A minibinder against an archaeal hydroxyacylglutathione hydrolase

The starting design is a 74-residue minibinder that lays one of its strands alongside a strand of its target, an archaeal hydroxyacylglutathione hydrolase. The structures and outcomes described here are all computed, with binding judged by how a model scores the interface.

Target sequence: MPTNKLSENVFQIYFKKFGSCVYVIKIGKDNILIDTSSEENGQELLDGLEKLKINPRDVHIILLTHRHYDHIGNIYLFPNAKVYDESNINELALIMIRTIKVPGHTKDSLAFLYKDILFSGDTLFHNGIGRTDLRESIPEKMADSVNKLKHLDYSFLAPGHI

Starting binder sequence: QERIPVRLRLPGDPPYDLTGEVWPDPDRPGIYLARLIEDYPDGSLLHFAVRVPEADARDPAAIAARLRERIARQ

A model of the two together, with the target as the first chain:
């Protein structure tokens, strides 16, 4: 399982098999995950976290970009984590995280901005935008959502798939 | 359960103008959780949170000081 260091405290874990990237933000003693990939990537995810010296029991926050199966597949590995999505994001008890509602790919899609890194889920990729032809998509809102993301001040895009 | 409203500013460029609420932390007796946000015109939210002892729960300056300490540790 390859890992990339995006900044001093932000890491990308990506997988051989299909599934979202998982991003790790280390803020003080907090270990925050953004998405959890597909269930079949669970062992690679655990291996990546071990290389970062992170025990799964010390992950206390999971931020979901949306609830497609390839983003939520390993939530169960983190017994002490509180899981946030669009429905409860106003309850987030974390510091210096910006949350942006980005309906389009799904009605409940979120993006997150931490410092200069934009975690765009499946809304914006390096070379395009996400699909809006799925059952739960709202294609008429996607252009505004993409435009919101492009106007944010970020240096690095961290999409749900690379 | 009582929610104590709070408004405070933090240093920044531009300064942060935060609003939120303070509650008892259900997992930590005698500790309150402060959750604050800054709203943006595009509807996005910037989140801040800190835990304070009960004695500080109604003291915006004490809450702000603890927030500044947490931010400085990043």

The binder's fourth strand pairs with the target through backbone hydrogen bonds: L45 with target T99, H47 with target M96 and I97, and F48 and A49 with target L94. Nonpolar side chains gather around target I95 and M96, among them the binder's Y16, L46, F48 and I71. Target R98 is met by the binder's Y40, D42, S44 and L46. Elsewhere, binder R35 reaches target E91, and binder R70 forms a salt bridge with target D30. Each mutant is made from, and compared with, the best design so far, called the template.

The first mutant, L45Y, ranks far worse than the starting design. L45 contributes a backbone hydrogen bond to target T99, which tyrosine could in principle also make, yet the model finds no reliable pose for the mutant. A plausible inference is that the large, rigid ring is hard to accommodate where the two strands meet.

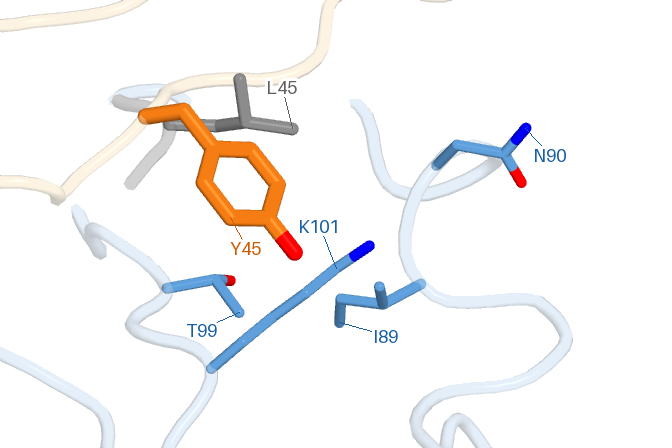
L45Y near target I89, N90, T99 and K101, with the old side chain in gray, the new one in orange and target residues in blue. Here and below, any dashes link polar atoms that lie close in one sampled model; only those that persist from model to model count as bonds in the text.

I71D is predicted to be strongly deleterious. I71 lies in the binder's helix and rests against target I95 and M96, whereas with aspartate there is no convincing complex. Burying a carboxylate between nonpolar side chains strips it of water without supplying a partner, and aspartate also favors helices less than isoleucine does.

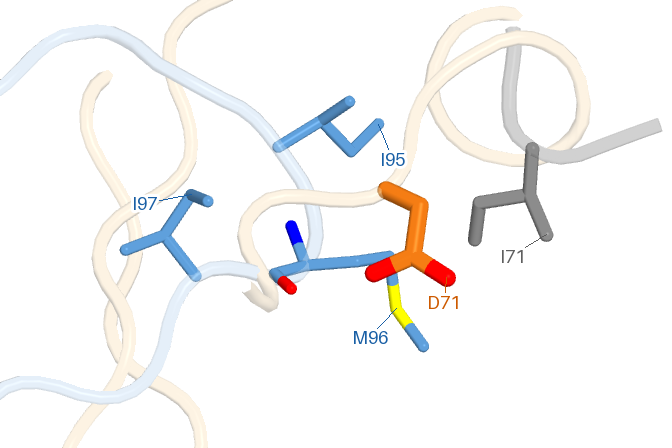
I71D laid onto the template's pose, with target I95, M96 and I97.

R35W gives a much poorer predicted binder. From the third strand, R35 donates a hydrogen bond to the backbone of target E91 and lies against E91 and A93. The tryptophan mutant cannot be placed with confidence. This loop of the target probably suits a long, flexible, positive donor better than a broad ring.

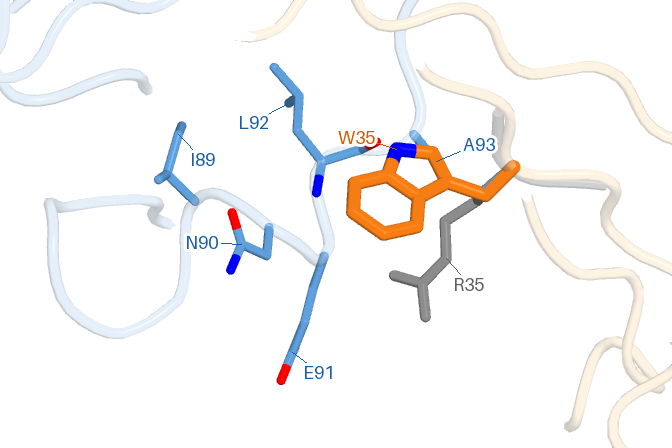
R35W superposed on the template's pose, beside target residues I89 to A93.

S44E is far inferior by the score. S44, at the start of the pairing strand, hydrogen-bonds to target R98 and touches I100. Glutamate might seem a natural partner for arginine, but no dependable pose emerges. It may be too long for the space, and it adds a second negative charge close to the binder's D42.

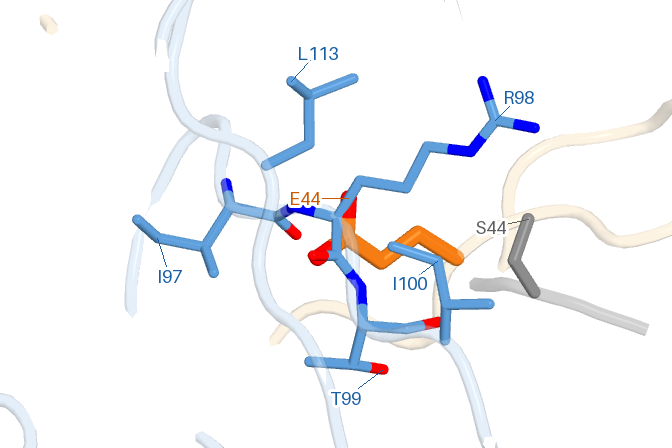
S44E laid onto the template's pose, among target I97, R98, T99, I100 and L113.

The double mutant L45F+L46V also ranks far worse. In the template, L45 pairs with target T99 and L46 lies across M96, I97 and R98; the mutant's position on the target is uncertain. Phenylalanine may pose the same problem as tyrosine, and valine may be too short to cover those three residues, but the two effects cannot be separated.

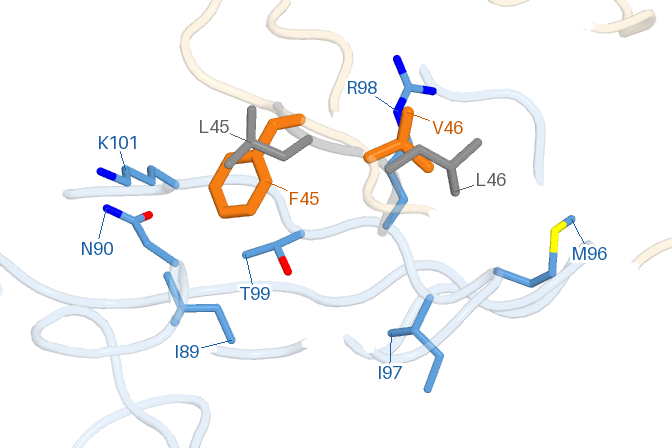
L45F+L46V with target I89, N90, M96 to T99 and K101.

P11A is predicted to be neutral. Neither proline nor alanine in this binder loop makes a lasting contact with the target, and the loop appears to tolerate losing proline's rigidity. The starting design remains the template.

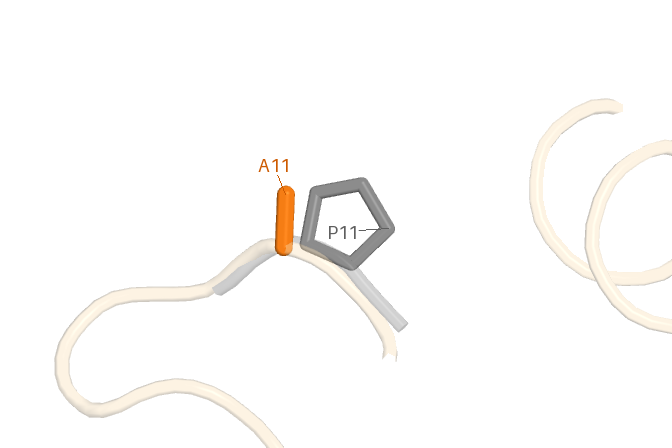
P11A, with no target residue near enough to be drawn.

E38H+L46M ranks better and becomes the template. Position 38, in the third strand, has no persistent target contact with either side chain, and M46 covers the same target M96, I97 and R98 that leucine did. Nearby, binder H47 gains a contact with target I89, while F48 loses its contact with I95 and Q74 its contact with I27. These small shifts offer no clear explanation, and this mutant alone cannot say which mutation matters.

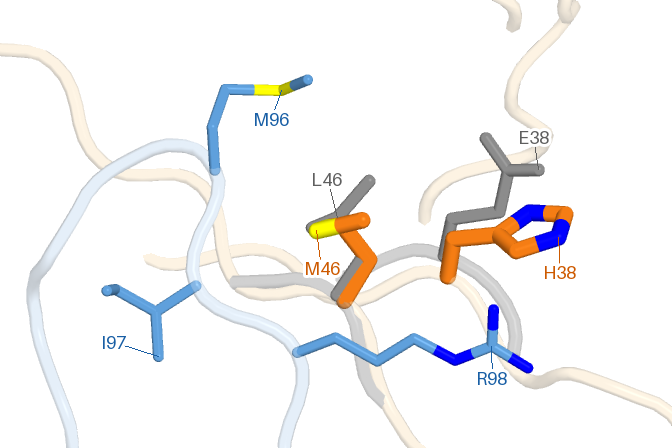
E38H+L46M, with target M96, I97 and R98.

The reversion M46L scores about level with the new template. Leucine meets the same three target residues, though binder Y16 no longer touches target M96. Either nonpolar side chain therefore seems to serve at 46. Because this mutant retains H38, it suggests that E38H supplied much of the preceding gain, perhaps through charge or the binder's own fold. The template keeps both H38 and M46.

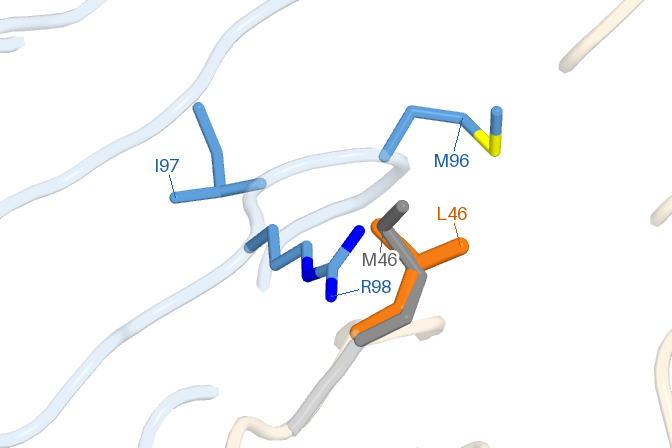
M46L against target M96, I97 and R98.

F48Y is predicted to be highly deleterious. F48 hydrogen-bonds through its backbone to target L94 and sets its ring against M96. Tyrosine adds only a hydroxyl, yet the model no longer settles on a pose. The likely reason is a snug, nonpolar site with neither room nor a hydrogen-bond partner for that group.

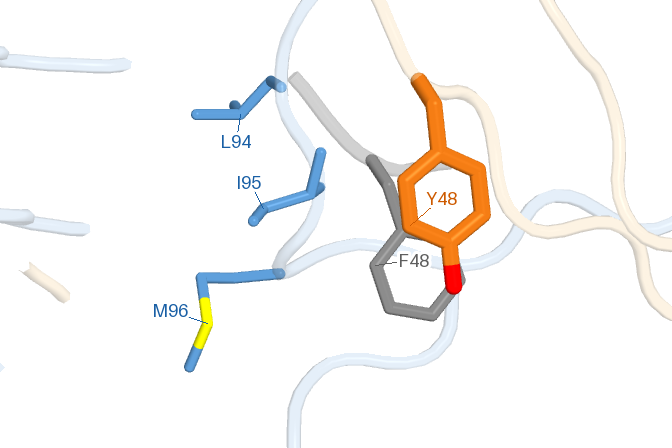
F48Y beside target L94, I95 and M96.

Y40E makes a far poorer predicted binder. Y40, in the third strand, lies against target R98, and the glutamate mutant has no trustworthy placement. An aromatic ring offers arginine a flat face and can attract its charge. As at position 44, an acid near R98 does not make up for the residue it replaces, possibly because binder D42 already provides the countercharge.

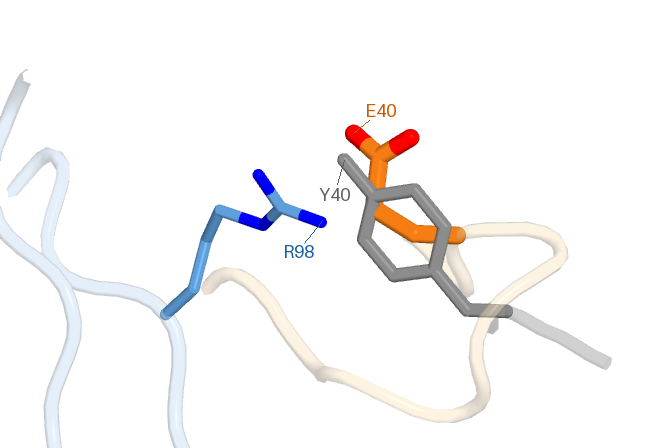
Y40E next to target R98.

L33P leaves the ranking essentially unchanged and is not adopted. In this template, binder L33 only grazes target A93. Proline loses that contact, and binder H47 loses its contact with target I89, so neither seems essential. Proline often disrupts strands because it has no backbone NH, and its tolerance here should not be assumed elsewhere.

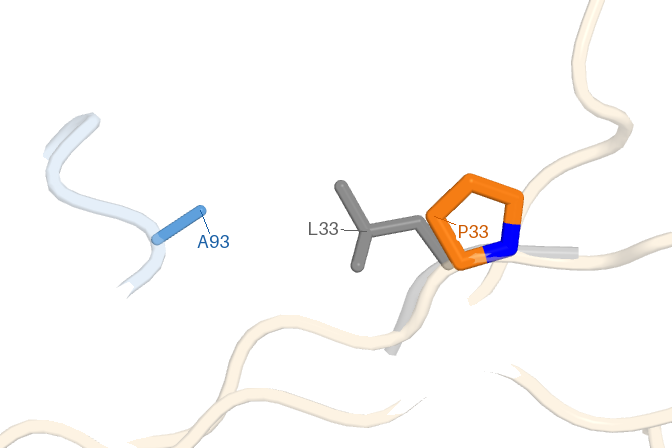
L33P near target A93.

L67R is inferior by a wide margin in the score. L67, in the binder's helix, just brushes target I95, and with arginine the complex becomes uncertain. So slight a contact hardly accounts for so large a loss. The leucine may instead help seat the helix against the binder's own sheet, a role for which a long, charged side chain is ill suited.

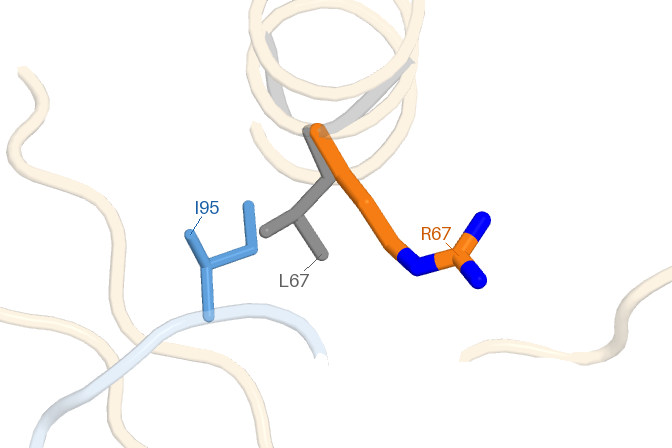
L67R superposed on the template's pose, with target I95.

L45I is predicted to be beneficial and is carried forward into the template. The backbone hydrogen bond to target T99 is present before and after, and the one new contact is distant, with binder Q74 returning to target I27. Isoleucine branches at its beta carbon and favors extended backbones, so it may steady the pairing strand without the bulk of a ring. The contacts themselves do not establish this.

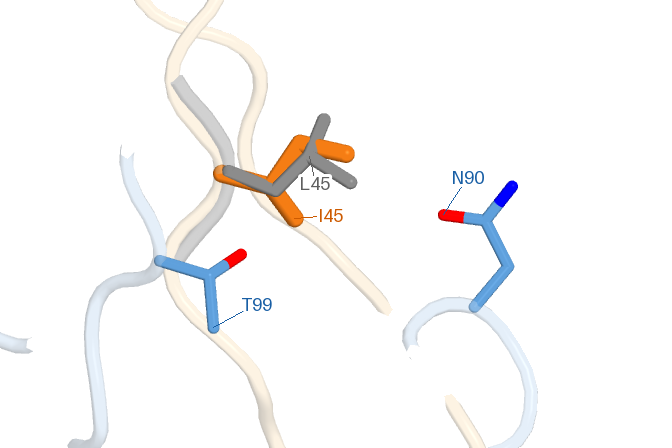
L45I near target N90 and T99.

D42E+I45W ranks much worse. In the template, D42 reaches from a loop to form a salt bridge with target R98 and touch K148, while I45 pairs with T99. The mutant yields no credible pose. Tryptophan fits the pattern of aromatic residues faring badly at 45, but the longer acid could also misalign the salt bridge, so neither mutation can be blamed alone.

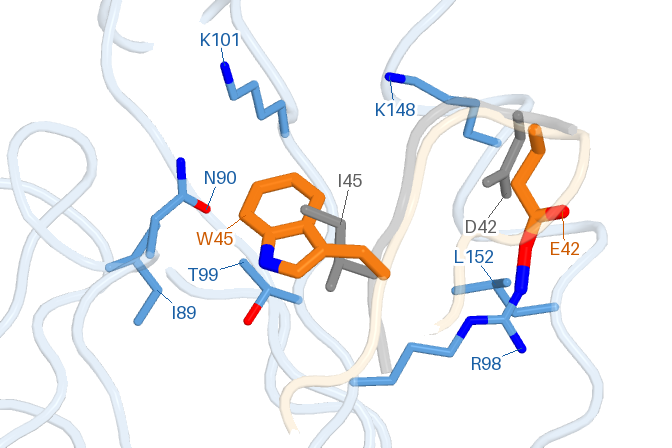
D42E+I45W with target I89, N90, R98, T99, K101, K148 and L152.

F48L is a much poorer predicted binder than the template. Leucine still touches target M96 and adds a contact with I95, but the backbone hydrogen bonds from binder positions 48 and 49 to target L94 both disappear. An extra side-chain contact thus comes with a frayed end to the strand pairing. Taken with F48Y, this suggests that phenylalanine's particular size and shape hold this end in place.

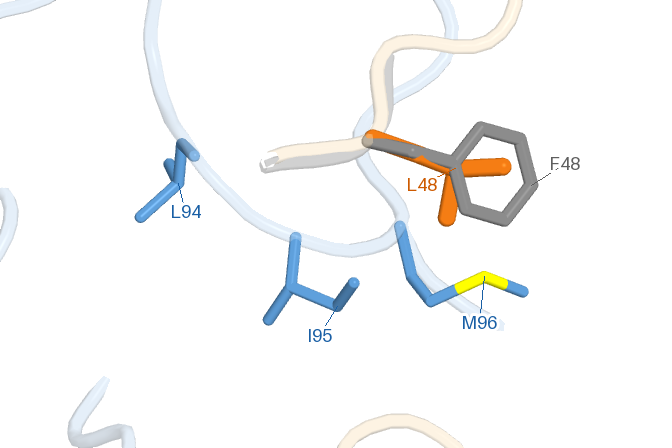
F48L beside target L94, I95 and M96.

Q74L is superior by the score, and the template takes it on. Glutamine at the binder's C-terminus touches target I27, whereas leucine lies against I95 and M96, the pair already contacted by binder I71. The gain probably comes from covering more of this hydrophobic patch with a side chain that has no polar group to satisfy.

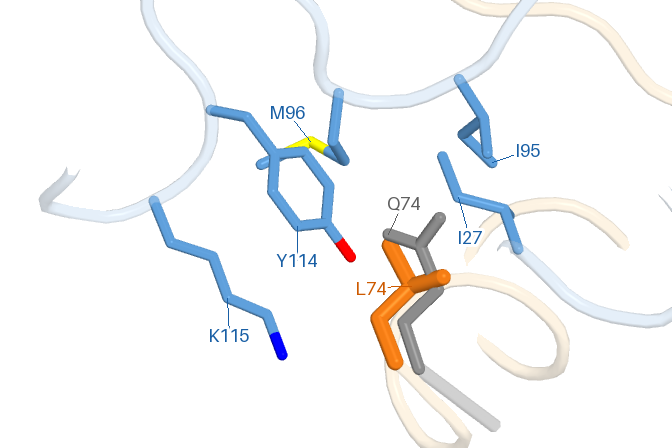
Q74L among target I27, I95, M96, Y114 and K115.

D39E is predicted to be neutral and is left out of the template. Neither acid at this position in the third strand keeps a contact with the target. The mutation preserves the charge and adds one methylene, so little change is unsurprising.

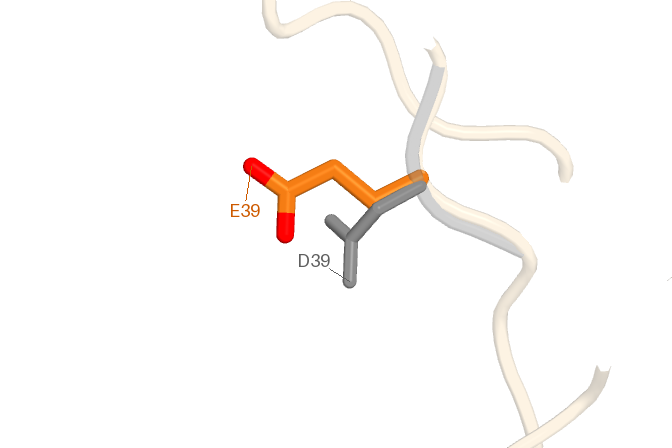
D39E, with no target residue close enough to show.

L67Y ranks far worse. Tyrosine loses leucine's faint contact with target I95, and other contacts rearrange. Binder R35 gives up its hydrogen bond to the backbone of target E91 and its contact with A93, forming a salt bridge with E91 instead, and Y16 leaves target M96. Binder D42 gains target L152 and M46 gains L94, without making up the loss. As with arginine, a larger residue at 67 may disturb the binder's internal packing and so alter the surface it presents.

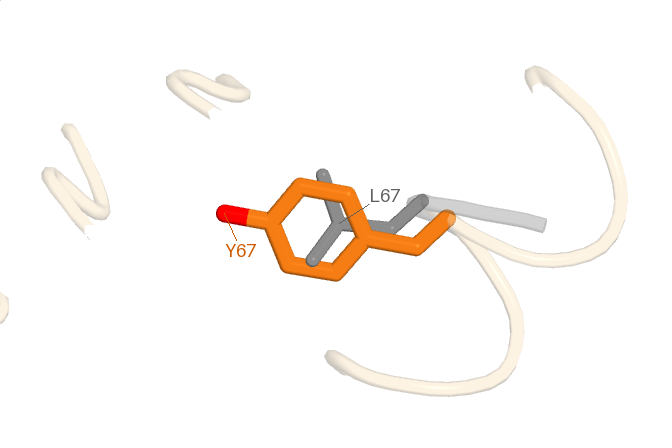
L67Y, with the template laid onto the mutant's pose and no target residue near enough to be drawn.

The best design overall is the template carrying E38H+L45I+L46M+Q74L. It ranks far better than the starting design, and its predicted interface is confident. The original strand pairing is intact, although the salt bridge from binder R70 to target D30 is no longer seen.

Final binder sequence: QERIPVRLRLPGDPPYDLTGEVWPDPDRPGIYLARLIHDYPDGSIMHFAVRVPEADARDPAAIAARLRERIARL

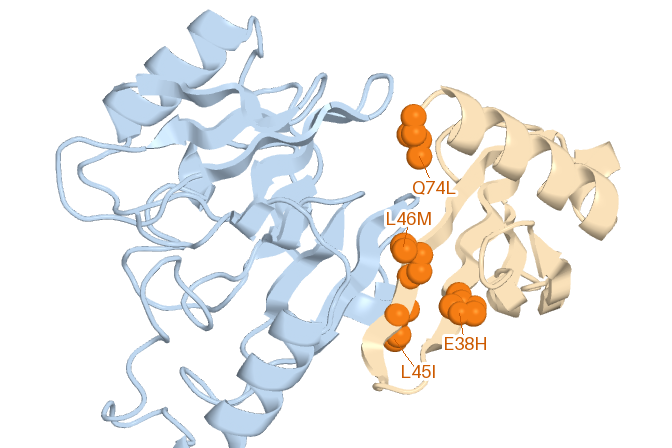
The whole final complex, with the target in pale blue, the binder in pale orange and the side chains that differ from the start as orange spheres.

For this target, the predictions favor a binder strand, here positions 45 to 49, that pairs backbone to backbone with the target between L94 and T99. On that strand, isoleucine is preferred at 45, where every mutant with an aromatic residue fares badly, and leucine or methionine suits 46. Position 48 favors phenylalanine over both tyrosine and leucine. H47 and A49 also make pairing bonds, but their side chains are untested.

Around target I95 and M96, the predictions favor nonpolar cover from F48, I71 and L74, with no acid at 71 and with leucine at 67 in preference to arginine or tyrosine. Target R98 is best met by the existing set of aromatic Y40, acidic D42 and small, polar S44, and glutamate at 40 or 44 is to be avoided. Near target E91, arginine at 35 is favored over tryptophan. Away from the main contacts, H38 appears helpful for reasons that remain unclear, while binder positions 11, 33 and 39 tolerate the substitutions tried with no predicted gain.